Client: This site mixes greasy side chains with arginines and strand backbone. How does a small helical binder cover the nonpolar parts without leaving the polar groups unpaired?

Consultant: That takes both a fitting shape and well-placed hydrogen bonds. Which proteins are involved?

Client: The target is the NUDIX-family ADP-ribose pyrophosphatase YjhB from Actinomycetospora: MFSTHAAGGVVVDPRGHVVVVSQRSRTWSLPKGHVEDGESVLGAARREIHEECGLADLDLVQELGSFSRMAVRRGLPEYKTITLFLFRSPTAPLAPLDPANPEARWVPAAEVPDLLSHPADGRFFREQALPLIGGAAR

The starting design is an 85-residue minibinder: VDADIAEIEAFLDSDEFAQEDFGDGNFRLIRRFQRLARLADRLGNSGLYRAVRQLFREFQENGGRFNREQVRDFFESLIFEIKQQ

The predicted pose of the binder on its target:
Amino acid sequence: MFSTHAAGGVVVDPRGHVVVVSQRSRTWSLPKGHVEDGESVLGAARREIHEECGLADLDLVQELGSFSRMAVRRGLPEYKTITLFLFRSPTAPLAPLDPANPEARWVPAAEVPDLLSHPADGRFFREQALPLIGGAAR
Amino acid sequence: VDADIAEIEAFLDSDEFAQEDFGDGNFRLIRRFQRLARLADRLGNSGLYRAVRQLFREFQENGGRFNREQVRDFFESLIFEIKQQ
Repeated sequence: MFSTHAAGGVVVDPRGHVVVVSQRSRTWSLPKGHVEDGESVLGAARREIHEECGLADLDLVQELGSFSRMAVRRGLPEYKTITLFLFRSPTAPLAPLDPANPEARWVPAAEVPDLLSHPADGRFFREQALPLIGGAAR
Repeated sequence: VDADIAEIEAFLDSDEFAQEDFGDGNFRLIRRFQRLARLADRLGNSGLYRAVRQLFREFQENGGRFNREQVRDFFESLIFEIKQQ
């Protein structure tokens, strides 16, 4: 089974809201995408957040870690390893640039684990991000 | 909400799943892979159909090498793929 690497982030504003994105207007995910050749994992995370949400003013707080889940690509199952970073952002209007991800929203952090359409994403957020957001919000 | 998806999601949260031995030829898992394959076929998603069939074959022949968390991942991720349709 082949493996790919994606990077993205949990982006928190001063209200304790987090950005989530819609994929094809059918499922909700954290902003993330494929790490390209010659690109750092953090650089990919920043690029994908900008492409999917329109946010560029991101202060890195820390790496949250990685997890893997299966995906299907061209009729083959593959593992996707997802590395996520925690960022702070000013509250700003969201402007998805990619037509395939037509919607982005600021959502209270506590609502995110049940909103994310893939259960593995929800478990990771609840376990690794949510405890830090409470402390980060002060 | 498709009844087959809802049944599989409930199965993943069940005591049956928590205690199931996932060795070769486990009929309960095989039946559920077959349901997902039929859903993929009904949706016209040949790529997803082939991926489900490949996982089904691997599980049927080598299922003892998969632990409970890997099996959960297979079903959750296949359901996620269906929901994106």

Consultant: It meets the target mainly through helices 4 and 5. Every structure and outcome here is a computed prediction, with nothing measured. Each step is compared with the parent sequence, meaning the best design so far.

Client: The first swap is D73N. In helix 5, D73 rests against target R69 and M70 and hydrogen-bonds to the M70 backbone.

Consultant: It is predicted to impair binding severely, and no reliable bound arrangement emerges. Asparagine is nearly the same size, so the negative charge probably matters beside that arginine and backbone.

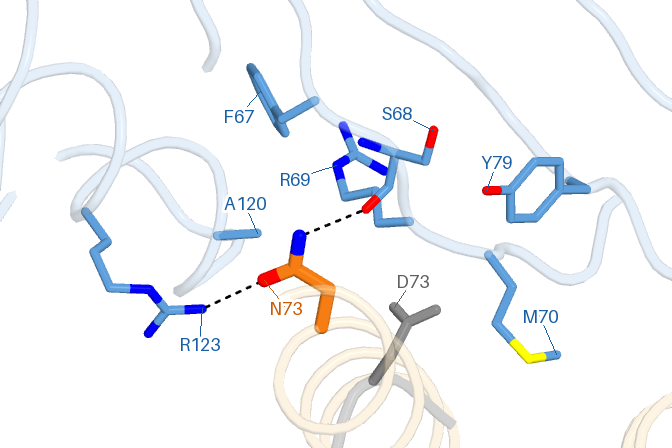
D73N near target R69, M70 and R123, with the old side chain gray, the new one orange and target residues blue. Throughout, dashed lines are the polar contacts of just the one model drawn; the text goes by what most predictions agree on, which may be fewer bonds.

Client: What about E81K? Farther along helix 5, E81 touches target V72 and hydrogen-bonds to its backbone.

Consultant: Predicted affinity falls. Lysine still touches V72 but loses the hydrogen bond, and binder L55 slips off target M70. An amine cannot accept a backbone NH as a carboxylate can, which may explain it.

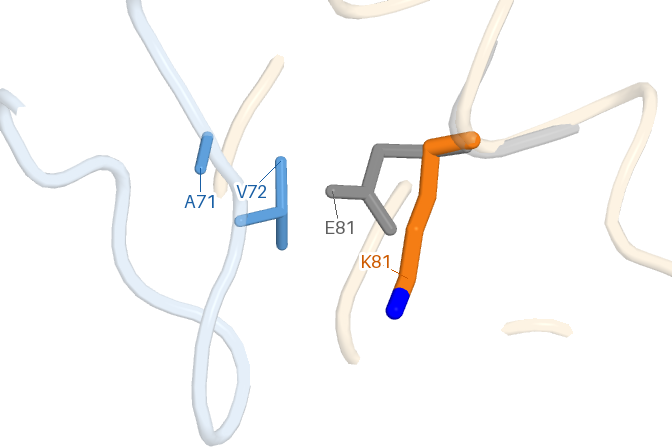
E81K beside target A71 and V72.

Client: And A51P, in helix 4, where alanine sits against target V72?

Consultant: That ranks lower. Proline touches target V72 and P77, but binder D73 stops leaning on target M70. Proline lacks a backbone NH and may distort the helix.

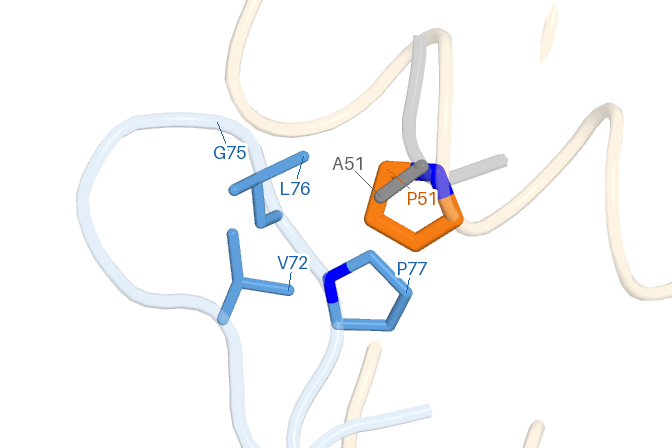
A51P among target V72, G75, L76 and P77.

Client: S77 in helix 5 nestles against target M70, hydrogen-bonding to its backbone and to target H118. How does S77V fare?

Consultant: It is predicted to be strongly deleterious, leaving the binder without a dependable placement. Valine has no hydroxyl and adds bulk, so it likely suits this close polar spot poorly.

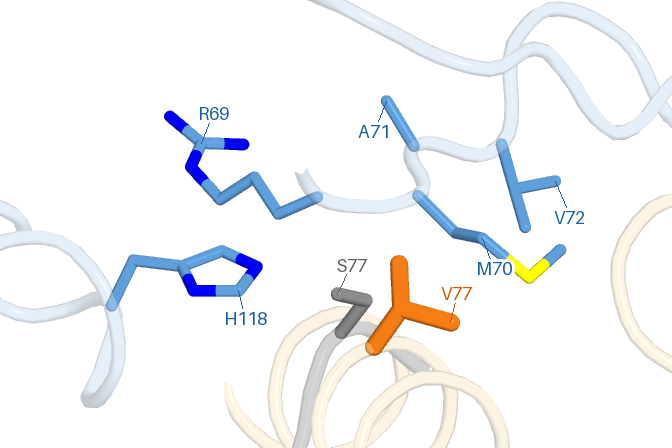
S77V near target M70, A71, V72 and H118.

Client: Next is Q85W. This loop residue at the binder's C-terminus hydrogen-bonds through its backbone to target R26.

Consultant: The swap is predicted to improve binding, so W85 joins the parent sequence. The backbone bond stays, while binder L55 loses touch with target M70. Tryptophan can stack on arginine, but no such contact appears, and the gain is unexplained.

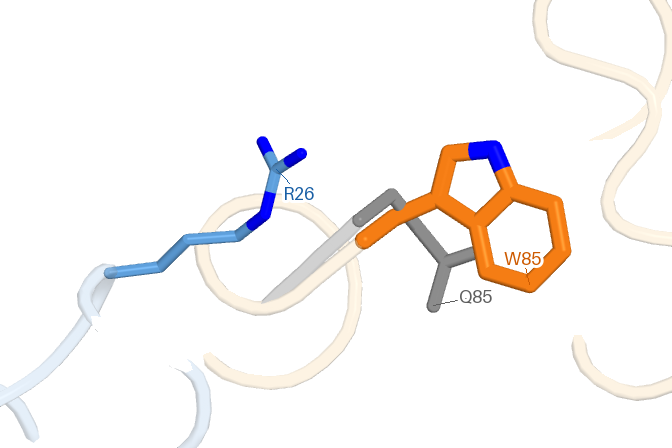
Q85W beside target R26.

Client: What if S77H replaces the serine that bridges target M70 and H118?

Consultant: Predicted affinity falls steeply, with no convincing complex. Histidine can hydrogen-bond, so polarity alone seems insufficient. Its ring is probably too large.

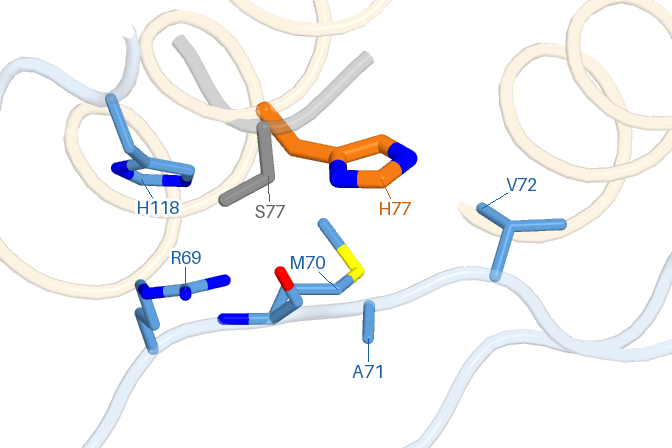
S77H near target R69, M70 and H118.

Client: Binder Q70, in helix 5, only grazes target Y79. What does Q70F do?

Consultant: It is predicted to be harmful. Phenylalanine also just brushes Y79. Binder A51 gains contact with target P77 but loses a backbone hydrogen bond to target G75, and binder D73 no longer rests on target M70. The ring may shift the fit without finding a real partner.

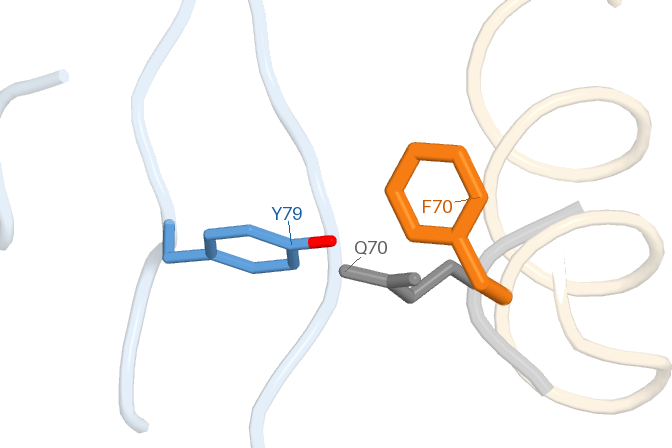
Q70F beside target Y79.

Client: Then D73W, replacing the aspartate that contacts target R69 and bonds to the M70 backbone.

Consultant: It ranks far lower, and the binder's position becomes uncertain. Both asparagine and tryptophan remove the carboxylate, which suggests that group is what this spot needs.

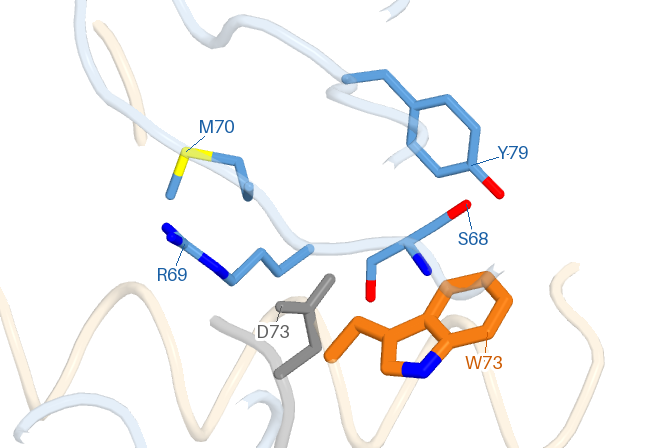
D73W near target S68, R69, M70 and Y79.

Client: How about E81D, shortening the side chain that bonds to the backbone of target V72?

Consultant: This is predicted to impair binding. Aspartate keeps contact with V72 but not the hydrogen bond, although binder Q84 gains one to target Q23. The charge is unchanged, so glutamate's reach appears to matter.

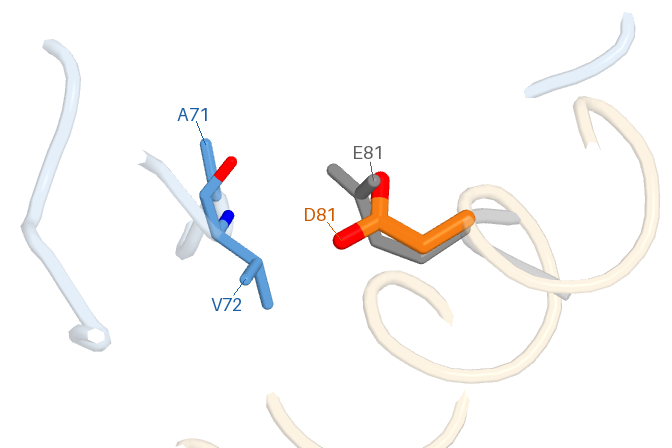
E81D beside target A71 and V72.

Client: K83, late in helix 5, lightly brushes target R26 and T27. What happens with K83E?

Consultant: Predicted affinity drops sharply. Glutamate skims those residues and target S117, while binder F74 loses contact with target M1. Such faint contacts hardly explain the drop, though another acid on an already acidic stretch of helix might be unfavorable.

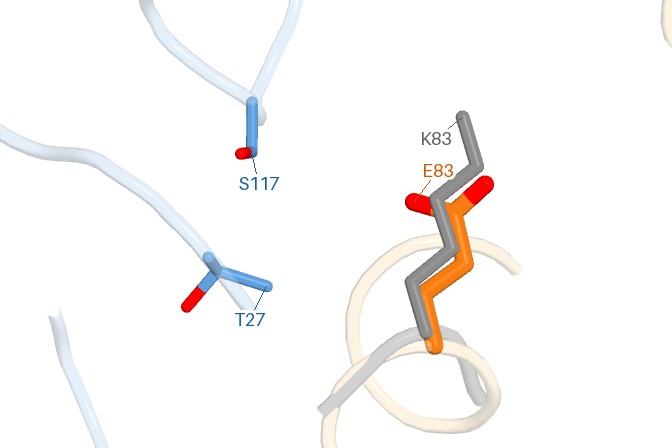
K83E near target T27 and S117.

Client: Consider A51W. In the parent sequence, A51 touches target V72 and shares a backbone hydrogen bond with target G75.

Consultant: It is predicted to be very harmful. Tryptophan touches target M70, V72 and P77, but the G75 bond goes. Binder R50 bonds to the G75 backbone instead, and binder E81 meets target A71. Meanwhile, binder Q54 and L55 leave target P77, and binder D73 loses its bond to the M70 backbone. The ring probably acts as a wedge, displacing better contacts.

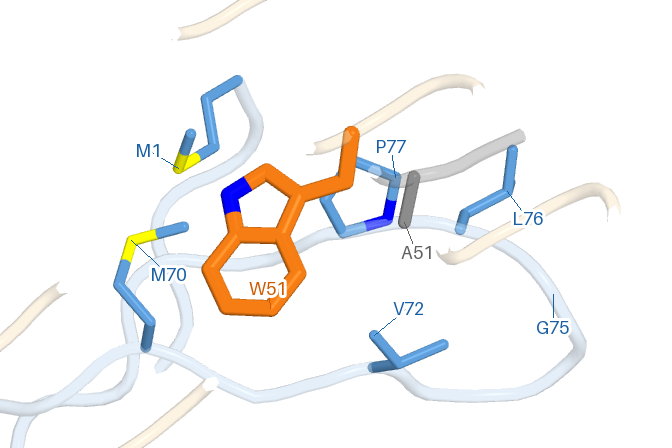
A51W among target M70, V72, G75 and P77.

Client: And E81W, in place of the glutamate that lies against target V72 and bonds to its backbone?

Consultant: That ranks much lower, with no trustworthy docking. Like lysine and aspartate, tryptophan presumably cannot put an acceptor where the backbone needs it, and its bulk may add crowding.

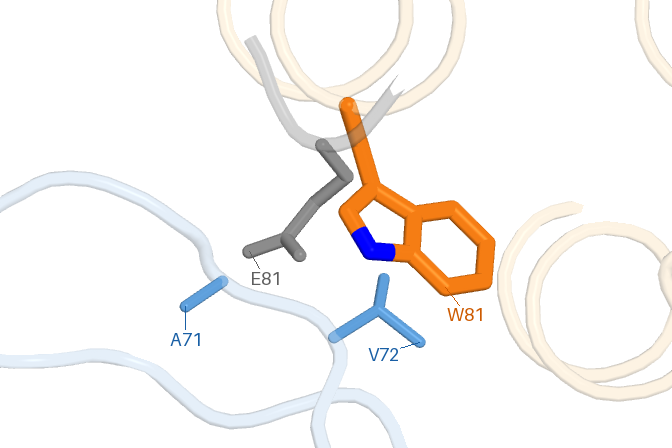
E81W beside target A71 and V72.

Client: What of S77F, at the serine bonded to target H118 and the M70 backbone?

Consultant: A large loss of binding is predicted, and the complex is poorly defined. Valine, histidine and phenylalanine are all bigger than serine and all lack its hydroxyl, so either feature could be responsible.

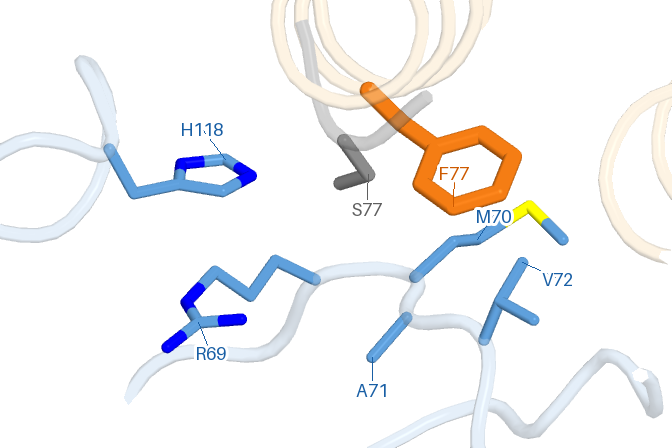
S77F near target M70, V72 and H118.

Client: E76 in helix 5 lies against target P119 and forms a salt bridge with target R123. What does E76H give?

Consultant: It is predicted to be highly deleterious, and the binder finds no settled position. Histidine cannot supply the negative charge. That may matter all the more because binder R72 also sits near target R123, where like charges repel.

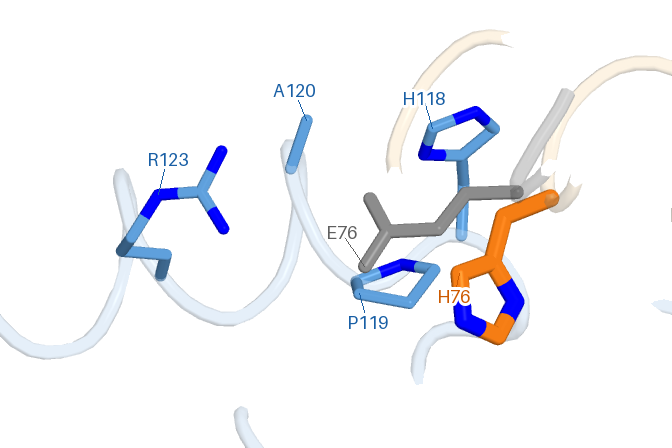
E76H near target H118, P119, A120 and R123.

Client: Now Q54Y, in helix 4, where glutamine contacts target P77.

Consultant: Predicted affinity rises, and Y54 is carried forward alongside W85. Tyrosine covers target L76 as well as P77, and binder L55 regains target M70. A flat aromatic ring likely suits this nonpolar leucine and proline surface better than an amide does.

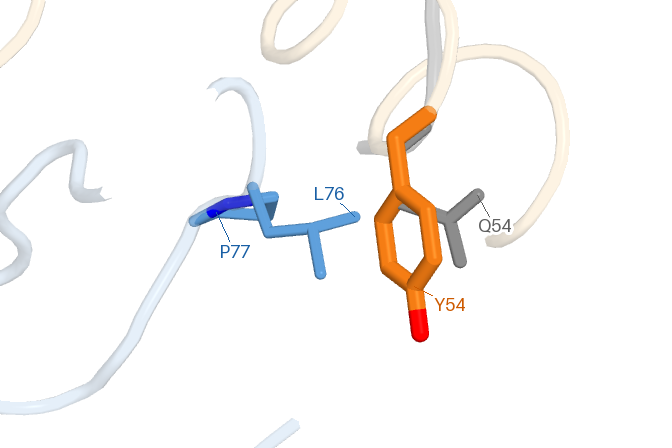
Q54Y beside target L76 and P77.

Client: R50, also in helix 4, rests on target G75. How does R50S compare?

Consultant: It is predicted to be neutral, so the parent sequence keeps R50. Serine also touches G75, suggesting that this contact needs neither length nor charge.

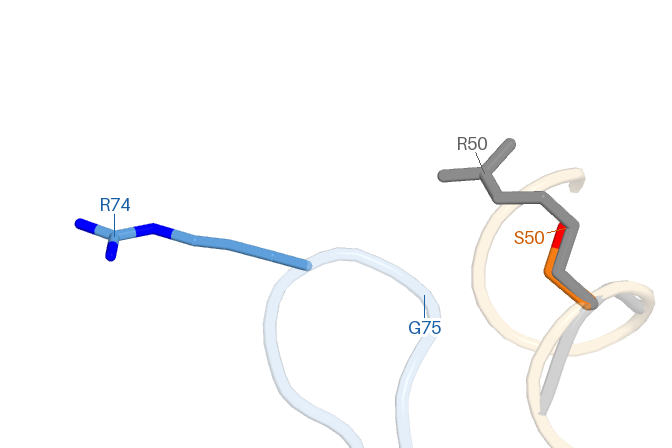
R50S near target R74 and G75.

Client: What about G23S, in a binder loop with no lasting contact with the target?

Consultant: It ranks about the same and is not kept. Serine makes no stable contact either, and the loop seems to tolerate a small side chain.

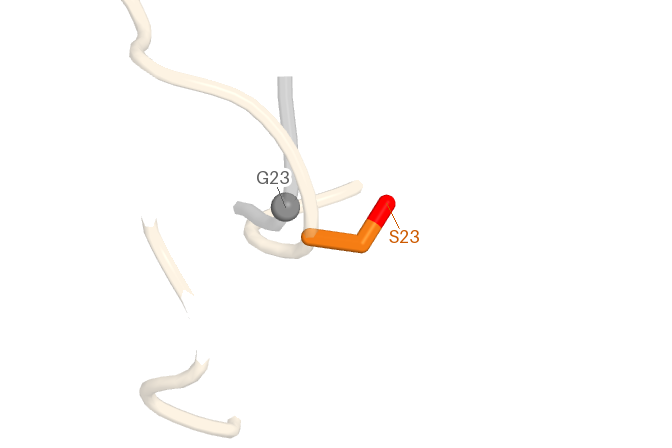
G23S, with no target residue close enough to draw.

Client: And K83Y, replacing the lysine that grazes target R26 and T27?

Consultant: That is predicted to be harmless but no better, so K83 stays. Tyrosine's backbone hydrogen-bonds to R26, binder Q84 bonds to target Q23, and binder A51 loses contact with target L76. A positive charge seems unnecessary here, so the trouble with K83E more likely comes from adding glutamate than from removing lysine.

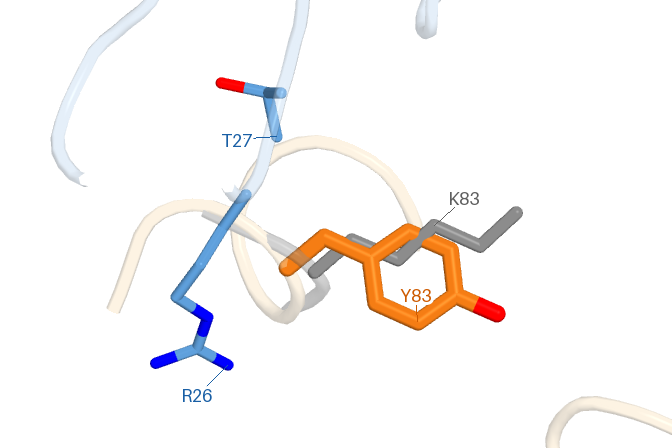
K83Y near target R26 and T27.

Client: Which design comes out best overall?

Consultant: The one carrying Q54Y and Q85W, which ranks higher than the start and has a confidently predicted interface: VDADIAEIEAFLDSDEFAQEDFGDGNFRLIRRFQRLARLADRLGNSGLYRAVRYLFREFQENGGRFNREQVRDFFESLIFEIKQW

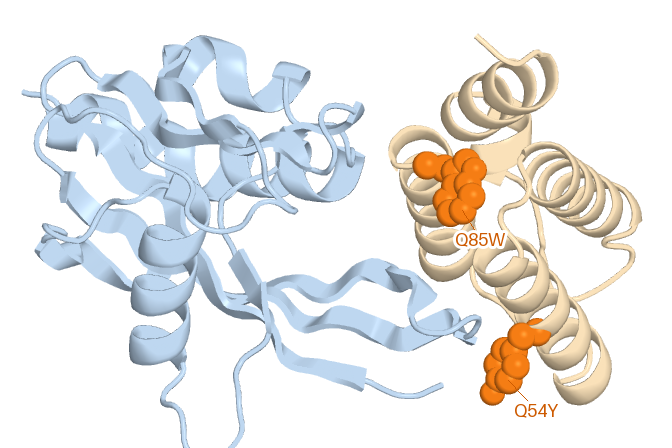
The whole final complex, with the target pale blue, the binder pale orange and the side chains changed from the start as orange spheres.

Client: So what does this target want from a binder?

Consultant: The predictions favor precisely sized polar side chains along helix 5. Binder D73 and S77 hold the backbone of target M70, with S77 also reaching target H118. Binder E81 reaches the target V72 backbone, and binder E76 pairs with target R123. Binder L55, F74 and L78 around target M70, and F80 near target H118, supply nonpolar contact, though no swap tests them.

Around that core, the predictions favor a small alanine at binder position 51, tyrosine at 54 over target L76 and P77, and tryptophan at 85. Binder positions 23 and 50 tolerate serine. The changes to avoid are removing the acids at 73, 76 or 81, shortening E81, enlarging S77, and placing proline or tryptophan at 51, phenylalanine at 70 or glutamate at 83.